The target is methylated-DNA--[protein]-cysteine S-methyltransferase from Actinomycetes.

Target sequence: MCQARAELSEYFVGKRKTFTVPLDWAHVAASASEFSVQVWRLLQGIAYGATTTYGALAREMGSVGLSQRVGQVVGRNPWSVIVPCHRVLGADGSLTGYAGGLDRKRWLLQHEEPSAAEAGRLF

Starting minibinder sequence: MEKISTKELLEALEEYRRDATKELERLGAEEKRKGKGSKEARRRLEQIRSFIKELIKAQEANVEILNSFAFEAERERRQ

Structure prediction before any mutation:
């Protein structure tokens, strides 16, 4: 069984918090800017159940002035779920900027909350 | 070796959707036999499968975007 398939199952049933399957970044780097790849790699550092903001990511990239550009890049994340772009929020905690809509972002964040998972009810 | 591409992630999501469908069929048969059993588990798995279907659509778009960039980059190198 493919490692990615197994880890996805473990994640959705609540048994996995960290993906270990290696990603082929060389293919992505051939098509995307260095800025984009750096942003996506920063996303990999956001722990399960934790969040950050677009401004915090922009500061890590060198300036809070990069927040709009960072937001666009986060929304173009090529690795659904495995690279956790759903863990990035607006400064006020809003669920902005997620490709595929706010329902998917809310679903993933609720899935990662211990109280929601412990209740056996999600979403 | 063992690194996955964006297309291979799509294939993993498709496999998961197929597996979820098989498990939903199994849970449905169990529920029919017992008259009630598995209802909460089946509802949860239906939610997961529905979400995976949406992820498949997003990942298809990601694969298409990357192919488009690679095509443009190769065309520019030829010129």
């Amino acid at each position: 069984m493919c490692q990615a398939r197994a880890e996805l199952s473990e994640y959705f049933v609540g048994k996995r918090k960290t993906f270990t399957v290696p990603l082929d970044w060389a293919h992505v780097a051939a098509s995307a800017s260095e800025f984009s790849v750096q942003v996506w790699r920063l996303l990999q550092g956001i722990a399960y159940g934790a969040t950050t903001t677009y401004g915090a990511l922009a500061r890590e990239m060198g300036s809070v002035g990069l927040s709009q550009r960072v937001g666009q890049v986060v929304g173009r994340n090529p690795w659904s779920v495995i690279v956790p772009c759903h863990r990035v929020l607006g400064a006020d905690g809003s669920l902005t900027g997620y490709a595929g809509g706010l329902d998917r972002k809310r679903w993933l964040l609720q899935h990662e909350e211990p109280s929601a998972a412990e209740a056996g009810r999600l979403f | 070796m063992e690194k996955i591409s964006t297309k291979e992630l799509l294939e993993a999501l498709e496999e998961y959707r197929r597996d979820a469908t098989k498990e939903l069929e199994r849970l449905g048969a169990e529920e029919k036999r017992k008259g009630k059993g598995s209802k909460e588990a089946r509802r949860r798995l239906e939610q997961i499968r529905s979400f995976i279907k949406e992820l498949i659509k997003a990942q298809e778009a990601n694969v298409e975007i990357l192919n488009s960039f690679a095509f443009e980059a190769e065309r520019e190198r030829r010129q």

All structures and outcomes here come from comparing computed predictions, and none is measured.

What the I48W/A58V design does to predicted binding, relative to the starting sequence, is reduce it. In the binder's second helix, I48 rests against target F12 and W107, whereas tryptophan leaves both for target L122. V58 gains packing on target R104, but binder R44 loses its hydrogen bond to target H111. The indole may be too bulky for the isoleucine's site, although neither replacement is tested alone. The starting design remains the incumbent, the best so far and the basis for the next design.

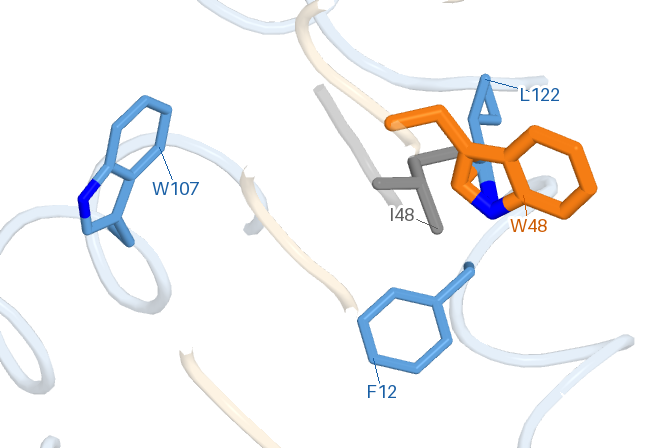
I48W beside target F12, W107 and L122, with the old side chain gray, the new one orange and target residues blue. In every panel, a dashed line is a polar contact in that particular model; the text counts only contacts that most of the models share.

When introduced into this binder, I4F/L55F/A70L severely impairs predicted binding. In the incumbent, loop residue I4 fits against target A4, V21 and L23, and L55 in the second helix meets target F12 and V81, while A70 only grazes target S31. The variant cannot be placed reliably on the target. Aromatic rings may crowd sites suited to aliphatic side chains.

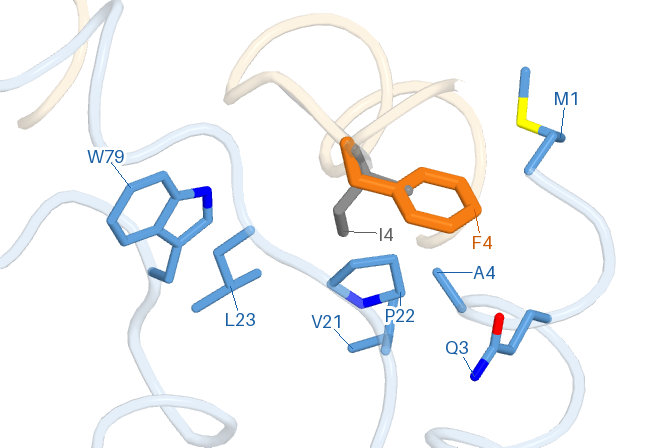
I4F with target A4, V21, P22, L23 and W79.

Y16H/D19E/L66F is worth a look, because it sharply weakens modelled binding. In the first helix, Y16 spans target R5, L8, S9 and F12, but histidine reaches only S9 and F12. E19 also lacks the salt bridge that D19 makes with target R5. These losses plausibly outweigh the new packing of F66, in the second helix, against target V28, S31 and P78.

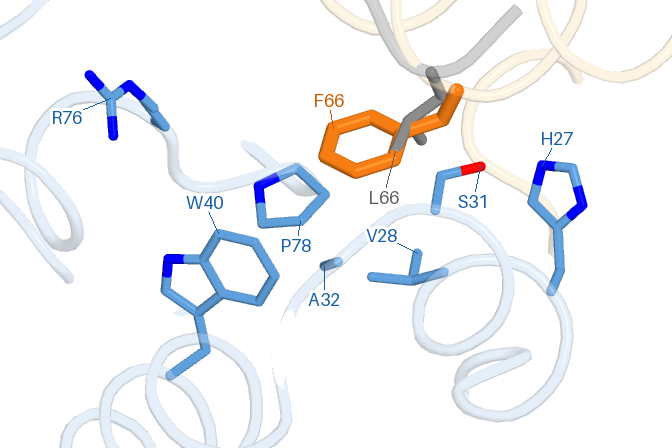
L66F among target residues including V28, S31 and P78.

Variant R44V/E54Q/N62F behaves in the prediction as a badly compromised binder. The original second-helix residues all make hydrogen bonds: R44 to target H111, E54 to target R104, and N62 to the backbone of target N77. Valine and phenylalanine side chains cannot form such bonds, which may matter, but no dependable pose emerges to show the cause.

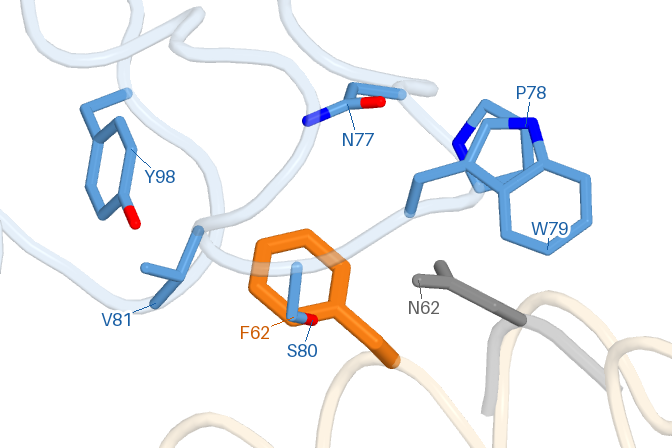
N62F, laid onto the incumbent's pose, near target N77, P78 and S80.

T6A/D19E seems to leave predicted affinity intact. At the start of the first helix, alanine keeps threonine's contact with target P78 and gives up its packing on target W79. Binder I4 and S5 gain backbone hydrogen bonds to that tryptophan, perhaps in compensation, and this time E19 preserves the salt bridge to target R5. Neither replacement is carried forward.

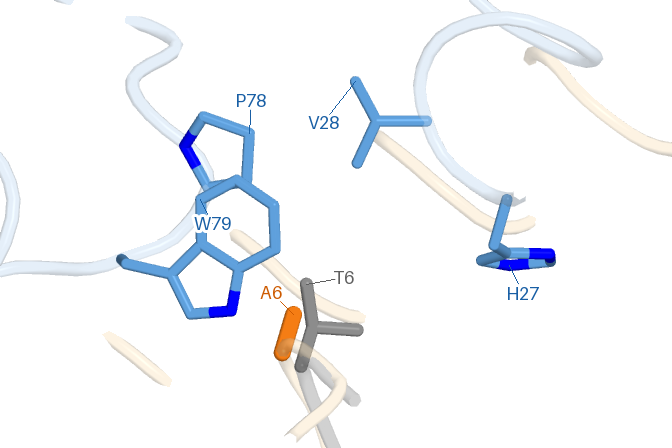
T6A with target H27, V28, P78 and W79.

Note on A12P/Y16R: computed binding goes down steeply. The incumbent's A12 lies against target A4 and R5, one helical turn from the broad contact made by Y16. The variant has no trustworthy pose. Proline within a helix can disrupt its backbone, and arginine would put a positive charge near target R5, so either replacement could be responsible.

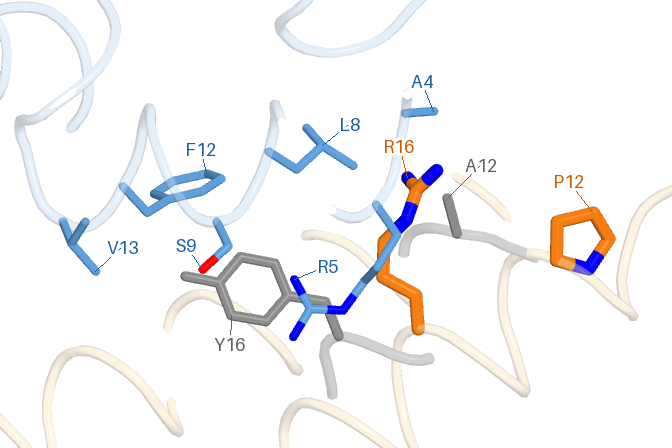
Y16R and A12P, laid onto the incumbent's pose, facing target A4, R5, L8 and F12.

What I4V/E40Q/F69Q does to predicted binding is essentially nothing. V4 loses contact with target L23 but retains target A4 and V21, along with the backbone pairing to target P22 and D24. In the second helix, position 40 stays clear of the target, and Q69 only brushes target S31 and R76, where F69 makes fuller contact. A smaller branched residue at 4 and a polar one at 69 appear tolerable, and the incumbent stands.

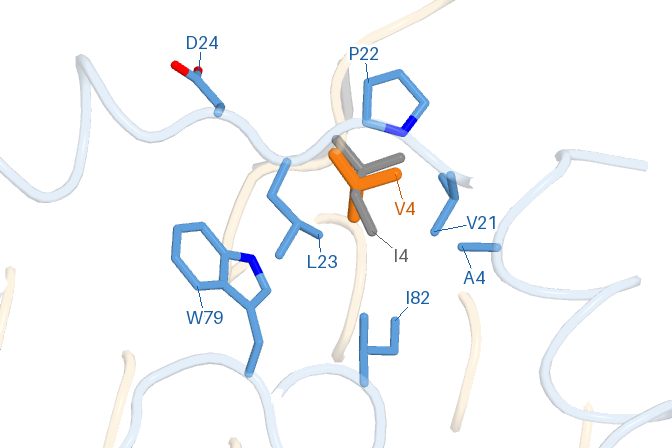
I4V alongside target A4, V21, P22, L23 and D24.

Introduced into the incumbent, I48Q/L55K/F69N greatly impairs modelled binding. I48 and L55 normally give target F12 hydrophobic partners, and with these replacements no reliable complex is predicted. Since a polar residue at 69 is tolerated in the previous design, the likelier cause is the cost of burying an amide and a charge near target F12.

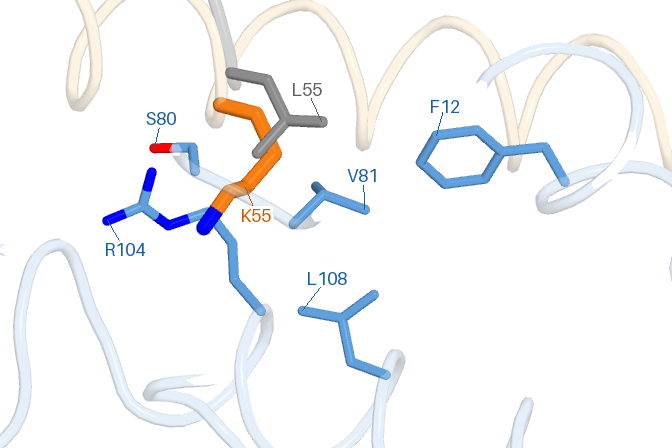
L55K with target F12, S80, V81, R104 and L108.

E15V/D19L merits a look, because it lowers predicted affinity. Both new first-helix side chains still touch target R5, but neither can pair with its charge, and the D19 salt bridge disappears. Binder Y16 also slips off target R5 and L8. Hydrophobic contact seems a poor substitute for an acid beside this arginine.

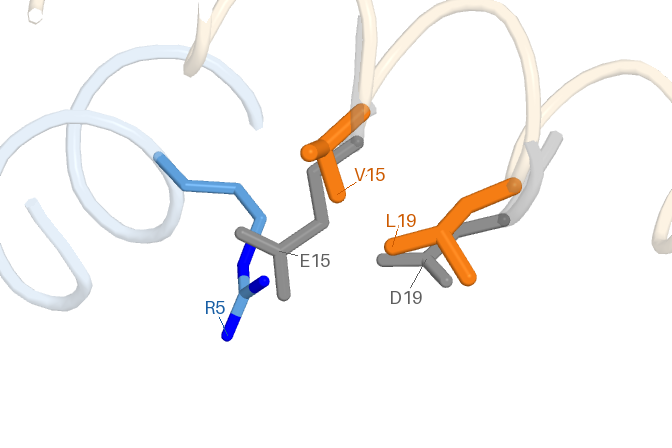
D19L and E15V next to target R5.

Variant E15A/E54R is predicted to behave as a binder equivalent to the incumbent. A15 still meets target R5, while R54 trades contact with target R104 for a salt bridge to target D103. Binder Y16 again loses target R5 and L8, so that loss alone hardly explains the previous result, and the acid at 19 looks more important than the one at 15. The incumbent is unchanged.

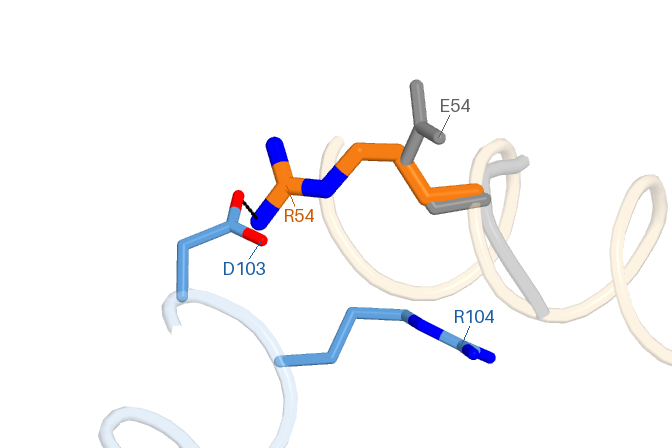
E54R near target D103 and R104.

D19L/E40Y/F51A seems to diminish computed affinity. In the second helix, F51 nestles among target F12, R104, W107 and L108, whereas alanine reaches only W107. L19 again forfeits the salt bridge to target R5, and Y40 makes no lasting contact. Both the missing ring and the missing charge may contribute.

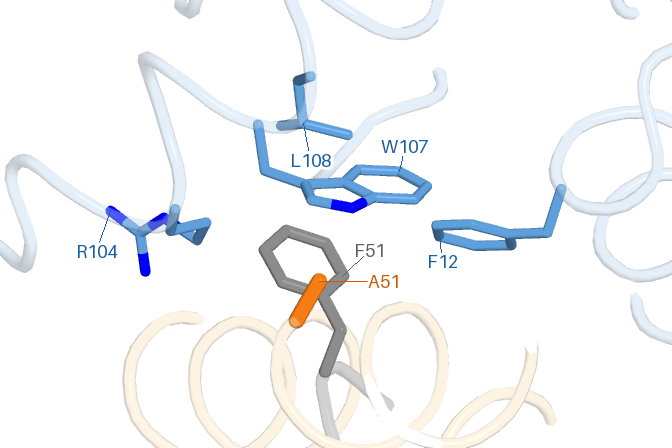
F51A among target F12, R104, W107 and L108.

Note on D19E/Q47R: predicted binding stays put. Glutamate maintains the salt bridge to target R5, suggesting that either acid can serve. In the second helix, R47 only skims target W107, while binder R44 shifts its hydrogen bond from target H111 to the backbone of target V13. These replacements are not retained.

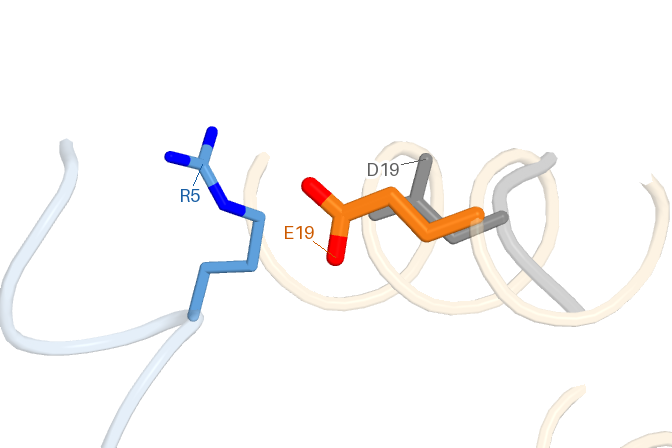
D19E beside target R5.

What T6F/L13W/D19Q does to expected binding is reduce it drastically. In the incumbent's first helix, T6 touches target P78 and W79, L13 touches target L8, and D19 pairs with target R5. Adding large rings while removing the charge may spoil this face, but the variant's placement is too uncertain to tell which replacement matters.

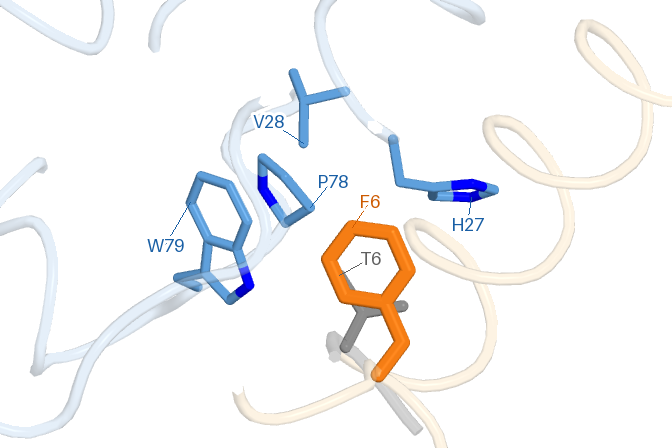
T6F with target H27, V28, P78 and W79.

When introduced into this binder, I4L/L9R/E40A strongly impairs predicted binding. L9 in the first helix lies against target W79 and I82, a nonpolar patch that probably suits arginine poorly. Leucine also alters the branching at position 4, while E40 has no steady contact to lose. Without a credible pose, these explanations remain tentative.

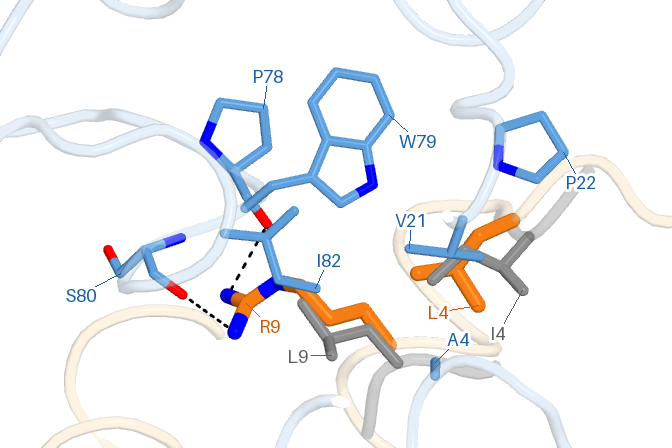
I4L and L9R near target A4, V21, W79 and I82.

S5T/E8A is worth a look, because it improves modelled binding. Loop residue 5 only grazes target D24 and W79, as either serine or threonine, and position 8 in the first helix has no stable target contact before or after. The contacts do not explain the gain, though threonine may stiffen the loop and alanine may favor the helix. This design becomes the incumbent.

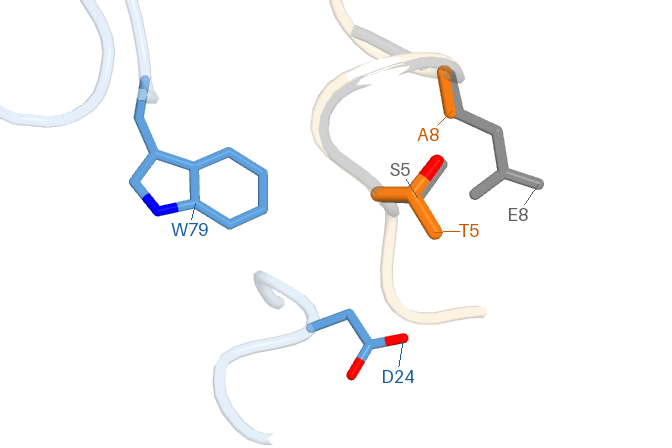
S5T and E8A with target D24 and W79.

Variant T6W/E15Q behaves in the prediction as a weaker binder than the new incumbent. W6 keeps target P78 and reaches target H27 and V28, but leaves target W79, while Q15 stays on target R5. Binder L9 loses target I82, and binder Q59 loses its hydrogen bond to the backbone of target S80. The large ring may gain its contacts at the expense of neighboring ones.

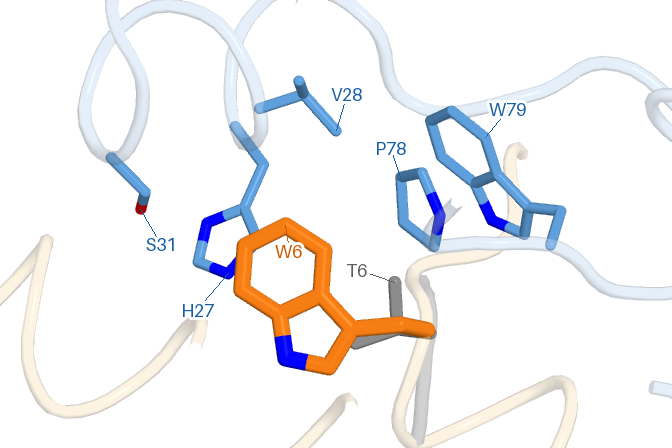
T6W among target H27, V28, S31, P78 and W79.

E2D/I48R/L55A seems to diminish predicted affinity greatly. Loop residue E2 has only a glancing contact with target P22, but I48 and L55 both cover target F12. No convincing pose remains. Charging one and truncating the other probably strips that hydrophobic cover, consistent with the decline in every earlier design that alters either position.

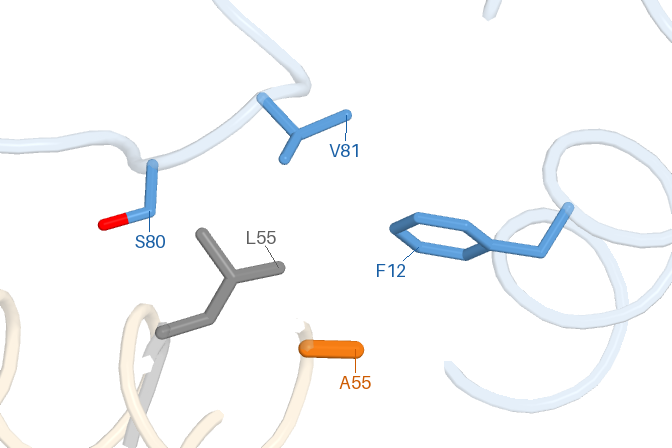
L55A, laid onto the incumbent's pose, beside target F12, S80 and V81.

Note on T6N/E15Y: computed binding goes down. N6 retains target P78 without packing on target W79, and Y15 still contacts target R5. Binder M1 loses target Q3, and binder Y16 loses target R5 and L8. Similar losses at positions 6 and 16 are tolerated in earlier designs, so the contacts offer no clear explanation.

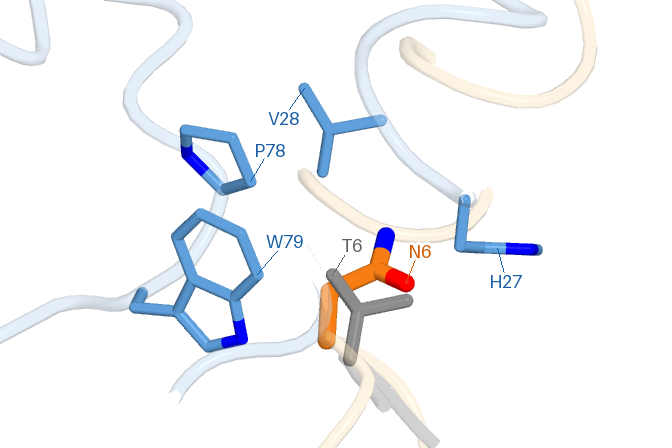
T6N with target H27, V28, P78 and W79.

What T6P/E54T/E72R does to predicted binding, relative to the incumbent, is improve it. P6 keeps target P78 and W79 and adds target V28, while binder I4 gains a backbone hydrogen bond to target W79. In the second helix, T54 stays against target R104, R72 makes no steady contact, and N62 loses contacts with target P78 and S80. Proline suits the start of a helix and offers a compact nonpolar surface, so it plausibly contributes, although no design isolates it. All three replacements are kept.

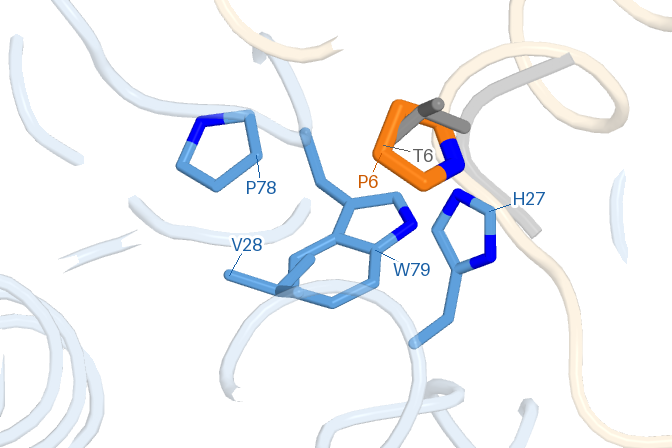
T6P beside target H27, V28, P78 and W79.

The best design overall carries S5T/T6P/E8A/E54T/E72R. It is predicted to bind far better than the starting design, with a confidently modelled interface.

Final sequence: MEKITPKALLEALEEYRRDATKELERLGAEEKRKGKGSKEARRRLEQIRSFIKTLIKAQEANVEILNSFAFRAERERRQ

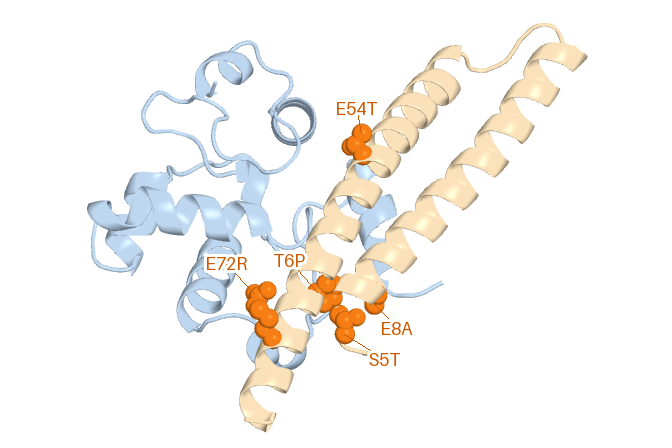
The whole final complex, with the target pale blue, the binder pale orange and side chains that differ from the start as orange spheres.

Against this target, the predictions favor hydrophobic cover for target F12 and its neighbors, supplied by aromatic Y16 and F51 and medium-sized aliphatic I48 and L55. They also favor an acid at binder position 19 to pair with target R5. Near the binder's N terminus, the preferred arrangement has isoleucine or valine at 4, with its backbone paired to target P22 and D24, a compact residue such as proline at 6, and leucine at 9 against target W79 and I82. The best design combines these with T5 and A8, and keeps polar R44, Q59 and N62 for hydrogen bonds to target H111 and the target loop from N77 to S80.

Binder positions 15, 40, 47, 54 and 69 each tolerate at least one alternative. The predictions disfavor designs that put large rings at 4, 6, 13, 48 or 55, place charges at 9, 48 or 55, remove the ring at 51 or the acid at 19, or insert proline in the middle of the first helix. Because every design combines replacements, these preferences for single positions remain inferences.